Reshaping a nanobody against a halobacterial acetyltransferase

Let's begin with a tryptophan. It sits in a short helical stretch of our target, a GNAT family acetyltransferase from Halobacteria, just after a phenylalanine and an isoleucine. Our binder is a nanobody, numbered sequentially along its chain. Every structure and every verdict on binding here comes from computation, with nothing measured.

The target, possibly one domain of the full protein: MSETPDGVEVRPYEPGDAAAFWELKRGFELGIGEGTGGDDKLTTYEAKLTDDYRERYLSWVERCASDDPGCVVVAEAVSGGGDGDGGVESDGDDGDDDRGDDATLVGYAFALPEEMTFIWDAAVLNELFLDADYRGTGVADELMEAVLDHARSQELPLDRIVLDVDEANDRARAFYDRYGFDHWGELVARDL

The starting nanobody: QVQLVETGGGSVQAGDSLTLSCAASERTPNIVGMGWYRQVPGKEREPVAALRISSSFKNYADSVEGRFTISRDNAKNTMYLRMSSLKPEDTAVYYCAALIDLPGAGFELYWGQGTQVTVSS

The predicted pose of the binder on its target:
């Protein structure tokens, strides 16, 4: 579980994370560093990243994290390079204020809060994103394990977690396959 | 932005029936699920009934199963909750909720303003 480069820590989302979290959300939407969908999808997703959308989305995240702590988790890098003189001050102390001003978030996972699992009759992994520089470092695994642990703590009628992944996103699908996700259902579409 | 408007609340006697409606604005593409939740003052909001738009799946809280029926009229873009055999413990503010699929961005949940249901013994 604790395989992290230079003290990356997976922890619940906090209100002070909003600006950094939004940059990760932008990365998730734009598929930066991953080939998700075609150029048409990228252009469409860029158009919806308005200031109004940012405000609604972050308010949504804040409410979810408040209603069901732990349903939104972030991966925080507490040091950028470990040059010797800066000294690593952080050690999981919640009162440590050296990281509070400008924490560097490198990934996140967002499960729907328990209240909303009723519509799917399942836990739902809504979003999972990791900065490309941290792929292959074990951080994605820590994010997934945190989500699975949280989903197990929810009082679900079925012991099931679901997600929606683009058919063309081979990297994400391979990752989910390692965690035992199998095909459950599909959305189909047509042009109008 | 999604807008949901609940109607149909009111005061009734135990044993009566009542039907709630939730109209979604005309500009609510990508709704994948809808549901009813309720909140008694001083308690947490709880799920009551839900449905998914693209399937026949419906879910009911144990406390209302067999008495409440959720349905949707796609032509009117409206969801209903028919509540039969009402009990004083069904007294609550009832909220409509809609789950919107934002392609590539996951889901978002939107709430209506709520409508009061009061059941007198």
């Amino acid at each position: 579980m604790s395989e992290t480069p230079d003290g990356v820590e997976v922890r619940p989302y906090e209100p002070g994370d909003a600006a950094a979290f939004w940059e990760l959300k932008r990365g998730f939407e734009l598929g930066i560093g991953e080939g998700t969908g075609g150029d048409d999808k990228l252009t469409t997703y860029e158009a919806k990243l308005t200031d109004d959308y940012r405000e609604r989305y972050l308010s949504w995240v804040e409410r979810c994290a408040s209603d069901d702590p732990g349903c939104v988790v972030v991966a925080e890098a507490v040091s950028g390079g470990g040059d010797g003189d800066g000294g690593v001050e952080s050690d999981g102390d919640d009162g440590d204020d050296d990281r509070g001003d400008d924490a560097t978030l490198v990934g996140y996972a967002f499960a729907l809060p328990e209240e909303m699992t009723f519509i799917w009759d399942a836990a739902v992994l809504n979003e999972l994103f990791l900065d490309a520089d941290y792929r292959g470092t074990g951080v994605a695994d820590e994010l997934m394990e945190a989500v699975l642990d949280h989903a197990r703590s929810q009082e679900l009628p079925l012991d099931r977690i679901v997600l929606d992944v683009d058919e063309a996103n081979d990297r994400a699908r391979a990752f989910y396959d390692r965690y035992g996700f199998d095909h459950w259902g599909e959305l189909v579409a047509r042009d109008l | 932005q999604v807008q949901l408007v609940e109607t149909g609340g009111g005061s009734v006697q135990a044993g009566d029936s009542l039907t709630l409606s939730c109209a979604a604005s005309e500009r609510t593409p990508n709704i994948v699920g809808m549901g009813w939740y309720r909140q008694v003052p001083g308690k947490e909001r709880e799920p009551v009934a839900a449905l998914r738009i693209s399937s026949s799946f419906k879910n009911y809280a144990d406390s209302v199963e067999g008495r409440f029926t959720i349905s949707r009229d796609n032509a009117k873009n409206t969801m209903y909750l028919r509540m039969s055999s009402l009990k004083p413990e069904d007294t609550a503010v009832y909220y409509c909720a809609a789950l919107i699929d934002l392609p590539g961005a996951g889901f978002e949940l939107y709430w209506g303003q709520g409508t009061q249901v009061t059941v007198s013994s």

That tryptophan is Trp120. The binder's Arg52, in CDR2, lies against it and hydrogen-bonds to its backbone, while Leu99 and Phe107 reach it from CDR3. Nearby, the binder's Pro47, Ala50 and Asn59 gather around the target's Phe118, and framework residues Tyr37, Arg45 and Trp111 meet the target's Glu115. We compare each mutant with the parent, meaning the best design so far.

1. Should G33T/L51V be adopted, the target is predicted to be held more weakly. The binder's Gly33, in CDR1, and Leu51, in CDR2, only graze the target's Ile119 in the parent. The mutant has no reliable modelled placement, so we have no new contacts to inspect. Threonine may crowd a spot suited to glycine, but either substitution could be responsible.

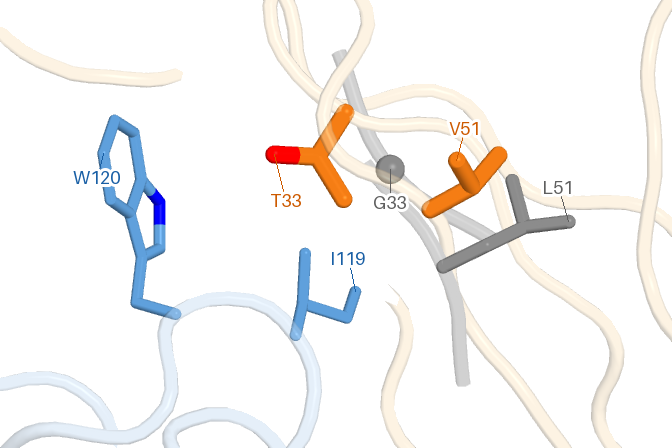
G33T/L51V beside the target's Ile119 and Trp120, with old side chains in gray, new ones in orange and target residues in blue. Each close-up shows one of several predicted models, with close polar atoms joined by dashes; the text counts only contacts that most of the models share.

2. Predicted affinity following R52K turns out lower. The binder's arginine both rests on the target's Trp120 and bonds to its backbone; with lysine, the complex cannot be placed with confidence. Since both are positive, we can infer that charge alone is insufficient, and that arginine's flat, hydrogen-bonding tip may matter.

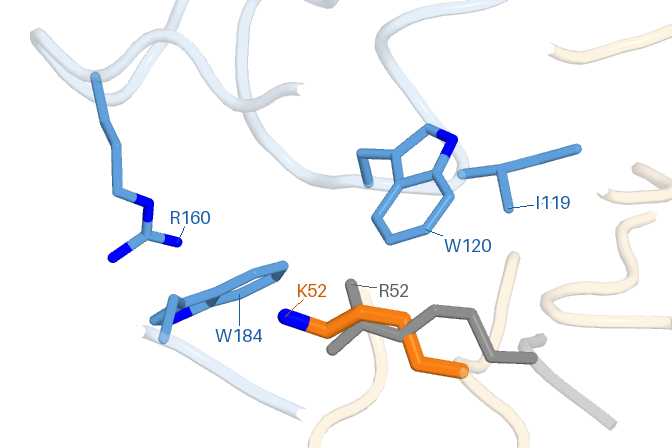
R52K with the target's Ile119, Trp120, Arg160 and Trp184.

3. Seemingly, the A50F/A105Y/E108L mutant has lower predicted affinity than the parent. The binder's Ala50 fits against the target's Phe118 and Ile119. In CDR3, Ala105 skims the target's helix around Glu29, and Glu108 skims Tyr53 and Trp60. No dependable arrangement emerges for the mutant. A ring could overfill the space at position 50, although we cannot separate the three changes.

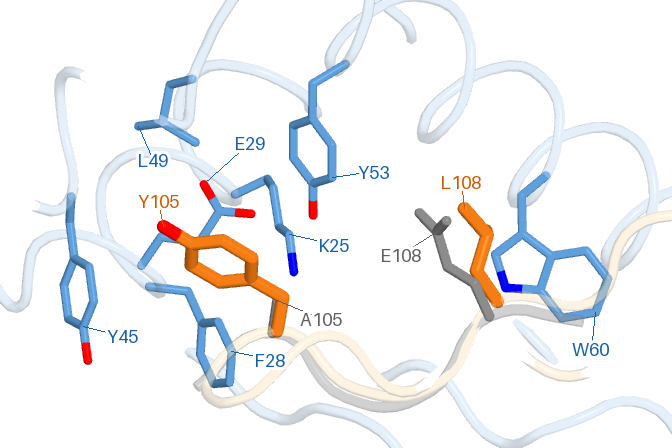
A105Y and E108L among the target's Lys25, Phe28, Glu29, Tyr53 and Trp60.

4. With G33I/A105W/E108V, we expect a weaker hold on the target. These binder positions originally make only glancing contacts, and again the mutant's placement is too uncertain to read. Adding hydrophobic surface at the margins apparently does not guarantee a fit. We still have our starting design as the parent.

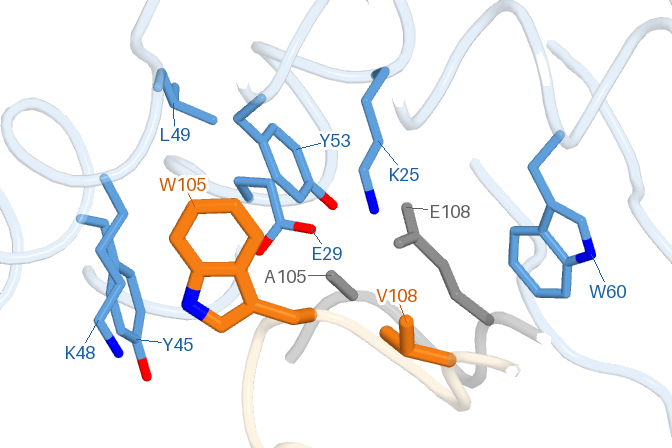
A105W and E108V near the target's Lys25, Glu29, Lys48, Tyr53 and Trp60.

5. Computed affinity following R52V/P103K/A105R turns out about unchanged. The binder's Val52 gives up arginine's hold on the target's Trp120, and Lys103, in CDR3, merely brushes Asp164 and Asp166. Arg105, however, forms a salt bridge with the target's Glu29 and leans on Phe28, Ile32 and Tyr45. Perhaps the gain offsets the loss. Arg52 is evidently replaceable in some settings, but we keep the parent.

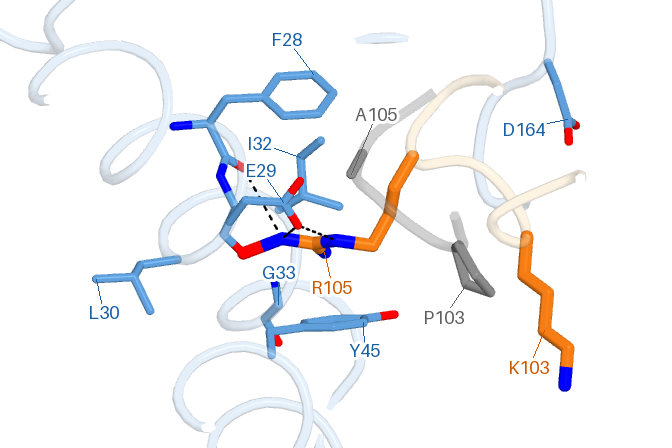
A105R and P103K with the target's Phe28, Glu29, Ile32, Tyr45 and Asp164.

6. The L99V mutant's affinity, compared with the parent's, is predicted to be higher. This CDR3 position stays against the target's Trp120, and the binder's Arg52 gains a hydrogen bond to the backbone of Ile119. The shorter side chain plausibly lets the neighbouring loops settle closer. Here a single substitution earns the credit, and we carry it forward.

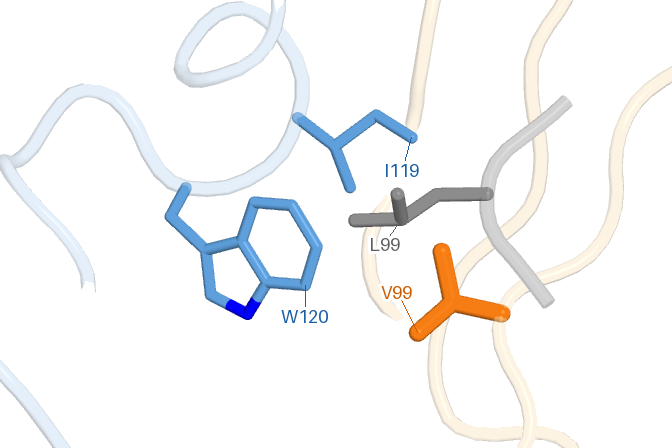
L99V beside the target's Ile119 and Trp120.

7. Should we introduce R52M/P103G/F107W, the modelled grip becomes weaker. The binder's Met52 still touches the target's Trp120, but its side chain cannot supply arginine's bonds to the backbone. Trp107 also keeps Trp120, yet loses phenylalanine's contacts with Val124 and Asn126. A new backbone hydrogen bond from Gly103 to the target's Lys48 apparently fails to cover those losses.

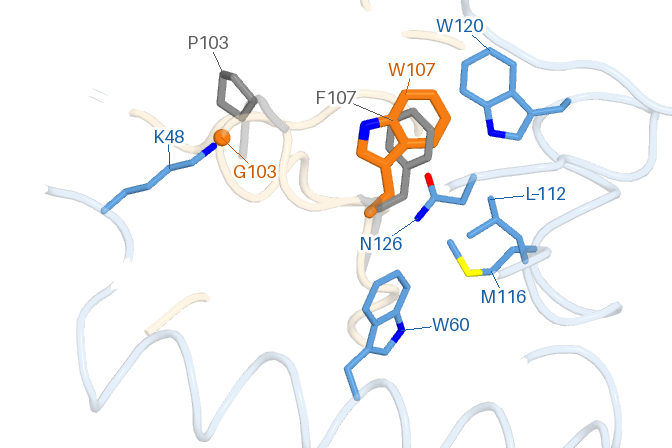
F107W and P103G with the target's Lys48, Trp60, Trp120 and Asn126, the old binder laid onto the new pose.

8. Affinity after R52L/S54E/N59L is computed to be lower. All three lie in CDR2, and the nanobody now docks differently. Leu52 moves to the target's Trp60 and Leu112, Leu59 to Trp120 and Val162, and position 54, previously unengaged, forms a salt bridge with Arg56. Leucine side chains cannot donate hydrogen bonds, and losing the links to the target's backbone from Phe118 to Trp120 may permit this shift.

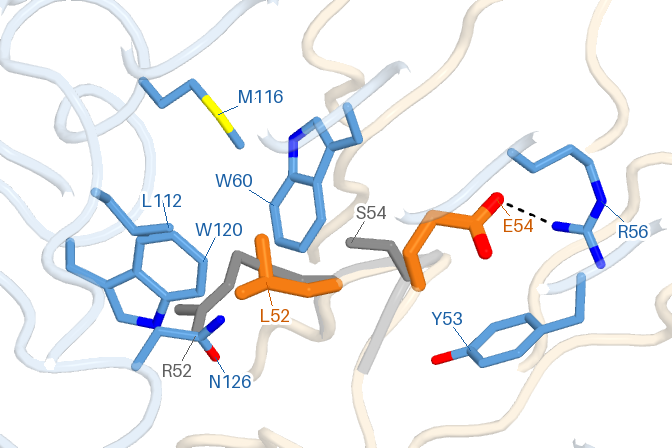
R52L and S54E with the target's Tyr53, Arg56, Trp60 and Leu112, the old binder laid onto the new pose.

9. Seemingly, the E108Q mutant falls below the parent in predicted affinity. In the current parent, the binder's Glu108 forms a salt bridge with the target's Lys48 and a hydrogen bond with Tyr53, despite lying near the negative Glu29. Neutral glutamine removes that repulsion but makes only faint contacts. In this version of the loop, the attractions seem to outweigh the repulsion.

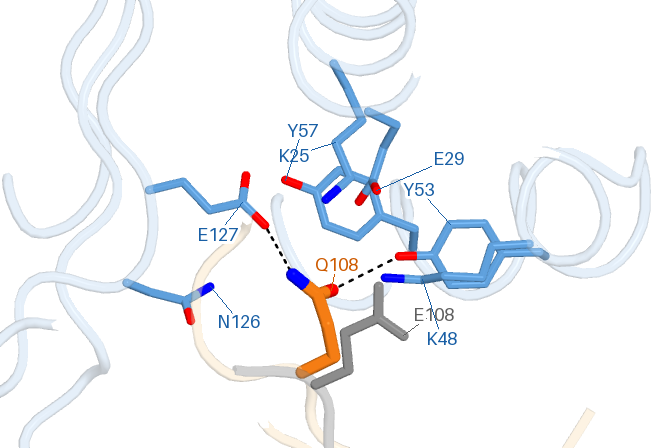
E108Q among the target's Lys25, Glu29, Lys48 and Tyr53.

10. Should A105V/E108Q/L109G be adopted, the target is expected to be held far more tightly. The binder's Val105 leaves the target's Tyr45 for Glu29, and its backbone bonds to Lys25. Gln108 now hydrogen-bonds to Tyr53 and rests on Trp60. Gly109 largely surrenders leucine's contact with the target's Met116, while the binder's Phe107 reaches Leu112. Notice that E108Q alone was unfavorable, so the benefit needs at least one of its companions. Glycine may give the loop freedom to reseat. This becomes our parent.

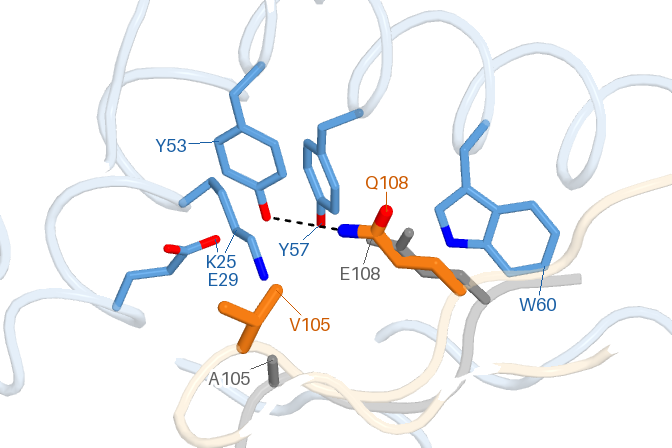
A105V and E108Q with the target's Lys25, Glu29, Tyr53 and Trp60, the old binder laid onto the new pose.

11. Predicted affinity following L51V/D101Y turns out much lower. In CDR3, Tyr101 replaces an aspartate lying near the target's negative Asp164, hydrogen-bonds to that residue and touches Leu187. That looks attractive, and position 51 still just grazes Ile119. The binder's Phe57 does slip off Trp120, but the contacts do not really explain so large a drop.

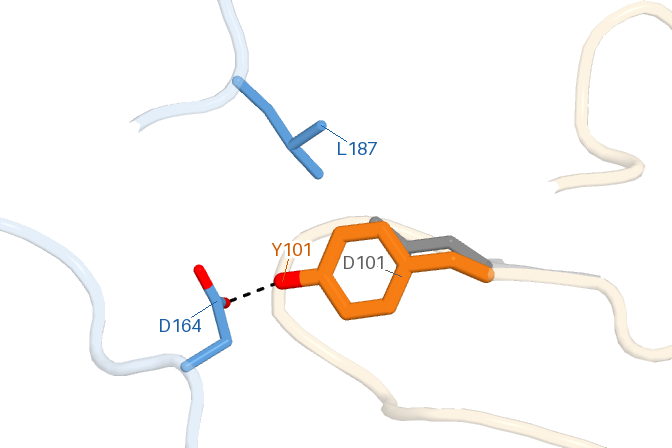
D101Y beside the target's Asp164 and Leu187.

12. Compared with the parent, the F57I/F107V mutant has much lower modelled affinity. In CDR2, Ile57 loses the ring's contacts with the target's Trp120 and Asp121. Val107 retains Leu112 and Asn126, but lets go of Trp120, Val124 and the backbone bond to Trp60. The binder's Gln108 also loses its bond to Tyr53. The smaller side chains probably cannot span these surfaces, though their shares of the loss are unknown.

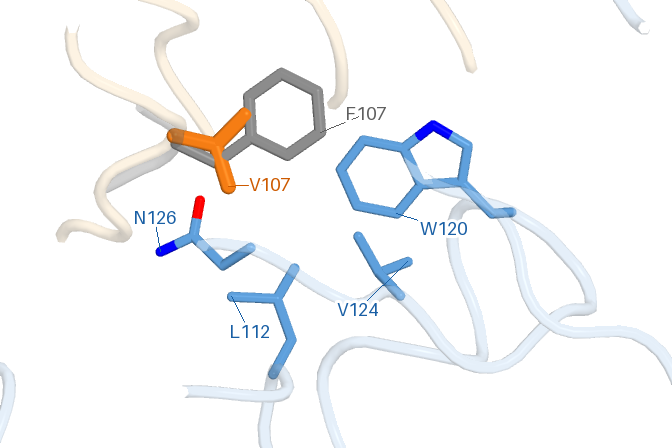
F107V with the target's Leu112, Trp120, Val124 and Asn126.

13. With F107I/Y110R in place, the target should be held far more weakly, by prediction. Ile107 reaches the target's Leu112 and Trp120 but, like valine, misses Val124 and the bond to Trp60. Further along CDR3, Arg110 replaces an unengaged tyrosine and brings positive charge near the target's Arg56. Poorer filling and repulsion could both contribute.

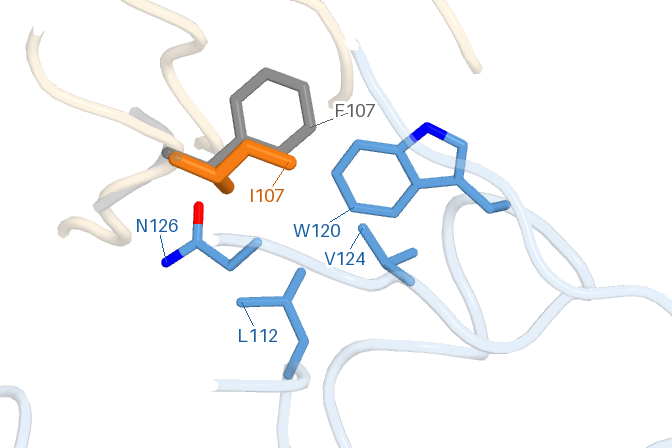
F107I with the target's Leu112, Trp120, Val124 and Asn126.

14. Computed affinity following M34V/F107Y turns out higher. Tyr107 preserves phenylalanine's packing against the target's Leu112, Trp120 and Val124, along with its backbone bonds to Trp60 and Asn126. In CDR1, Val34 only brushes Ile119, as methionine did. The binder's Phe57 leaves Trp120 here too, so that contact seems dispensable. Nothing in these contacts accounts for the gain or assigns it to one substitution. We carry both forward.

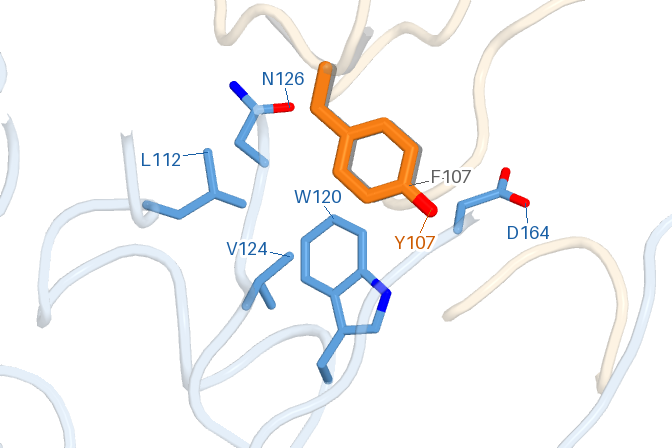
F107Y with the target's Leu112, Trp120, Val124, Asn126 and Asp164.

15. Seemingly, the G104Y/Y107R mutant has far lower predicted affinity than the parent. Arg107 stays against the target's Trp120 and forms a salt bridge with Asp164, but abandons Leu112, Val124 and both backbone bonds. In CDR3, Tyr104 meets the target's Tyr45, where glycine had skimmed Phe28, Glu29 and Ile32. The binder's Gln108 loses its bond to Tyr53. The new charge pair appears poor compensation for a dislodged loop.

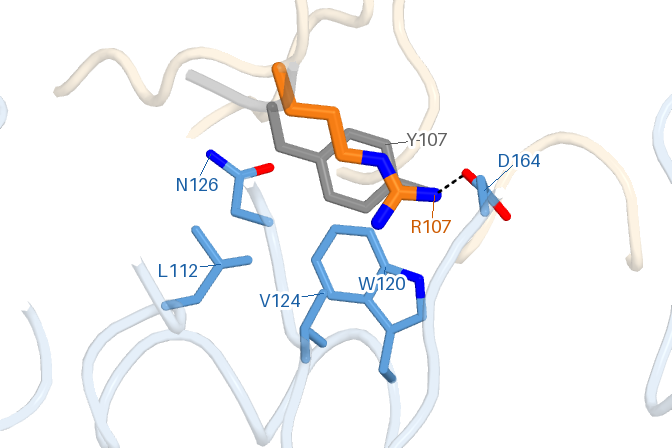
Y107R with the target's Leu112, Trp120, Val124, Asn126 and Asp164.

Our best design is therefore mutant 14, carrying M34V/L99V/A105V/F107Y/E108Q/L109G. Its interface is modelled with confidence, and it is predicted to bind far more tightly than the start.

The final sequence: QVQLVETGGGSVQAGDSLTLSCAASERTPNIVGVGWYRQVPGKEREPVAALRISSSFKNYADSVEGRFTISRDNAKNTMYLRMSSLKPEDTAVYYCAAVIDLPGVGYQGYWGQGTQVTVSS

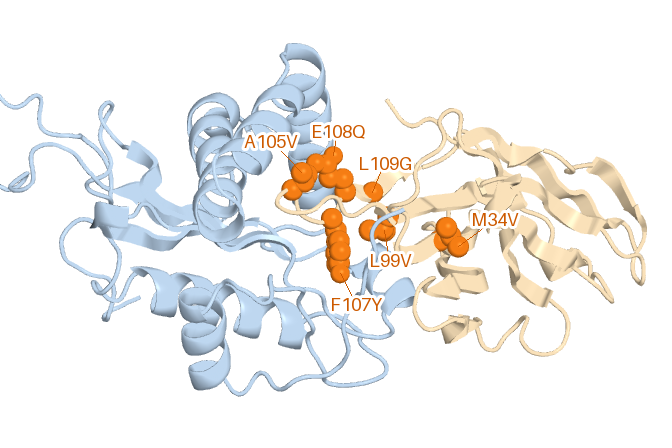
The whole final complex, with the target in pale blue, the binder in pale orange and side chains that differ from the start as orange spheres.

So what does this target want? The predictions favor surrounding its Trp120 with a compact valine at binder position 99, arginine at 52 and a six-membered aromatic ring at 107 that also reaches the target's Leu112 and Val124. The binder's Arg52 and Asn59 secure the target's backbone from Phe118 to Trp120. Its Tyr37, Arg45 and Trp111 hold the target's Glu115 throughout our line of parents, although we never vary them. In CDR3, the predictions favor Val105, Gln108 and Gly109 as a set, facing the target's Glu29, Tyr53 and Trp60.

They disfavor lysine at binder position 52, and glutamine at 108 without its companions. More tentatively, since these changes come in groups, avoid aliphatic, charged or larger residues at 107, extra bulk at 33 and 50, and positive charge near the target's Arg56. Above all, the predictions favor keeping the packing and backbone hydrogen bonds around Trp120 over trading them for a new salt bridge.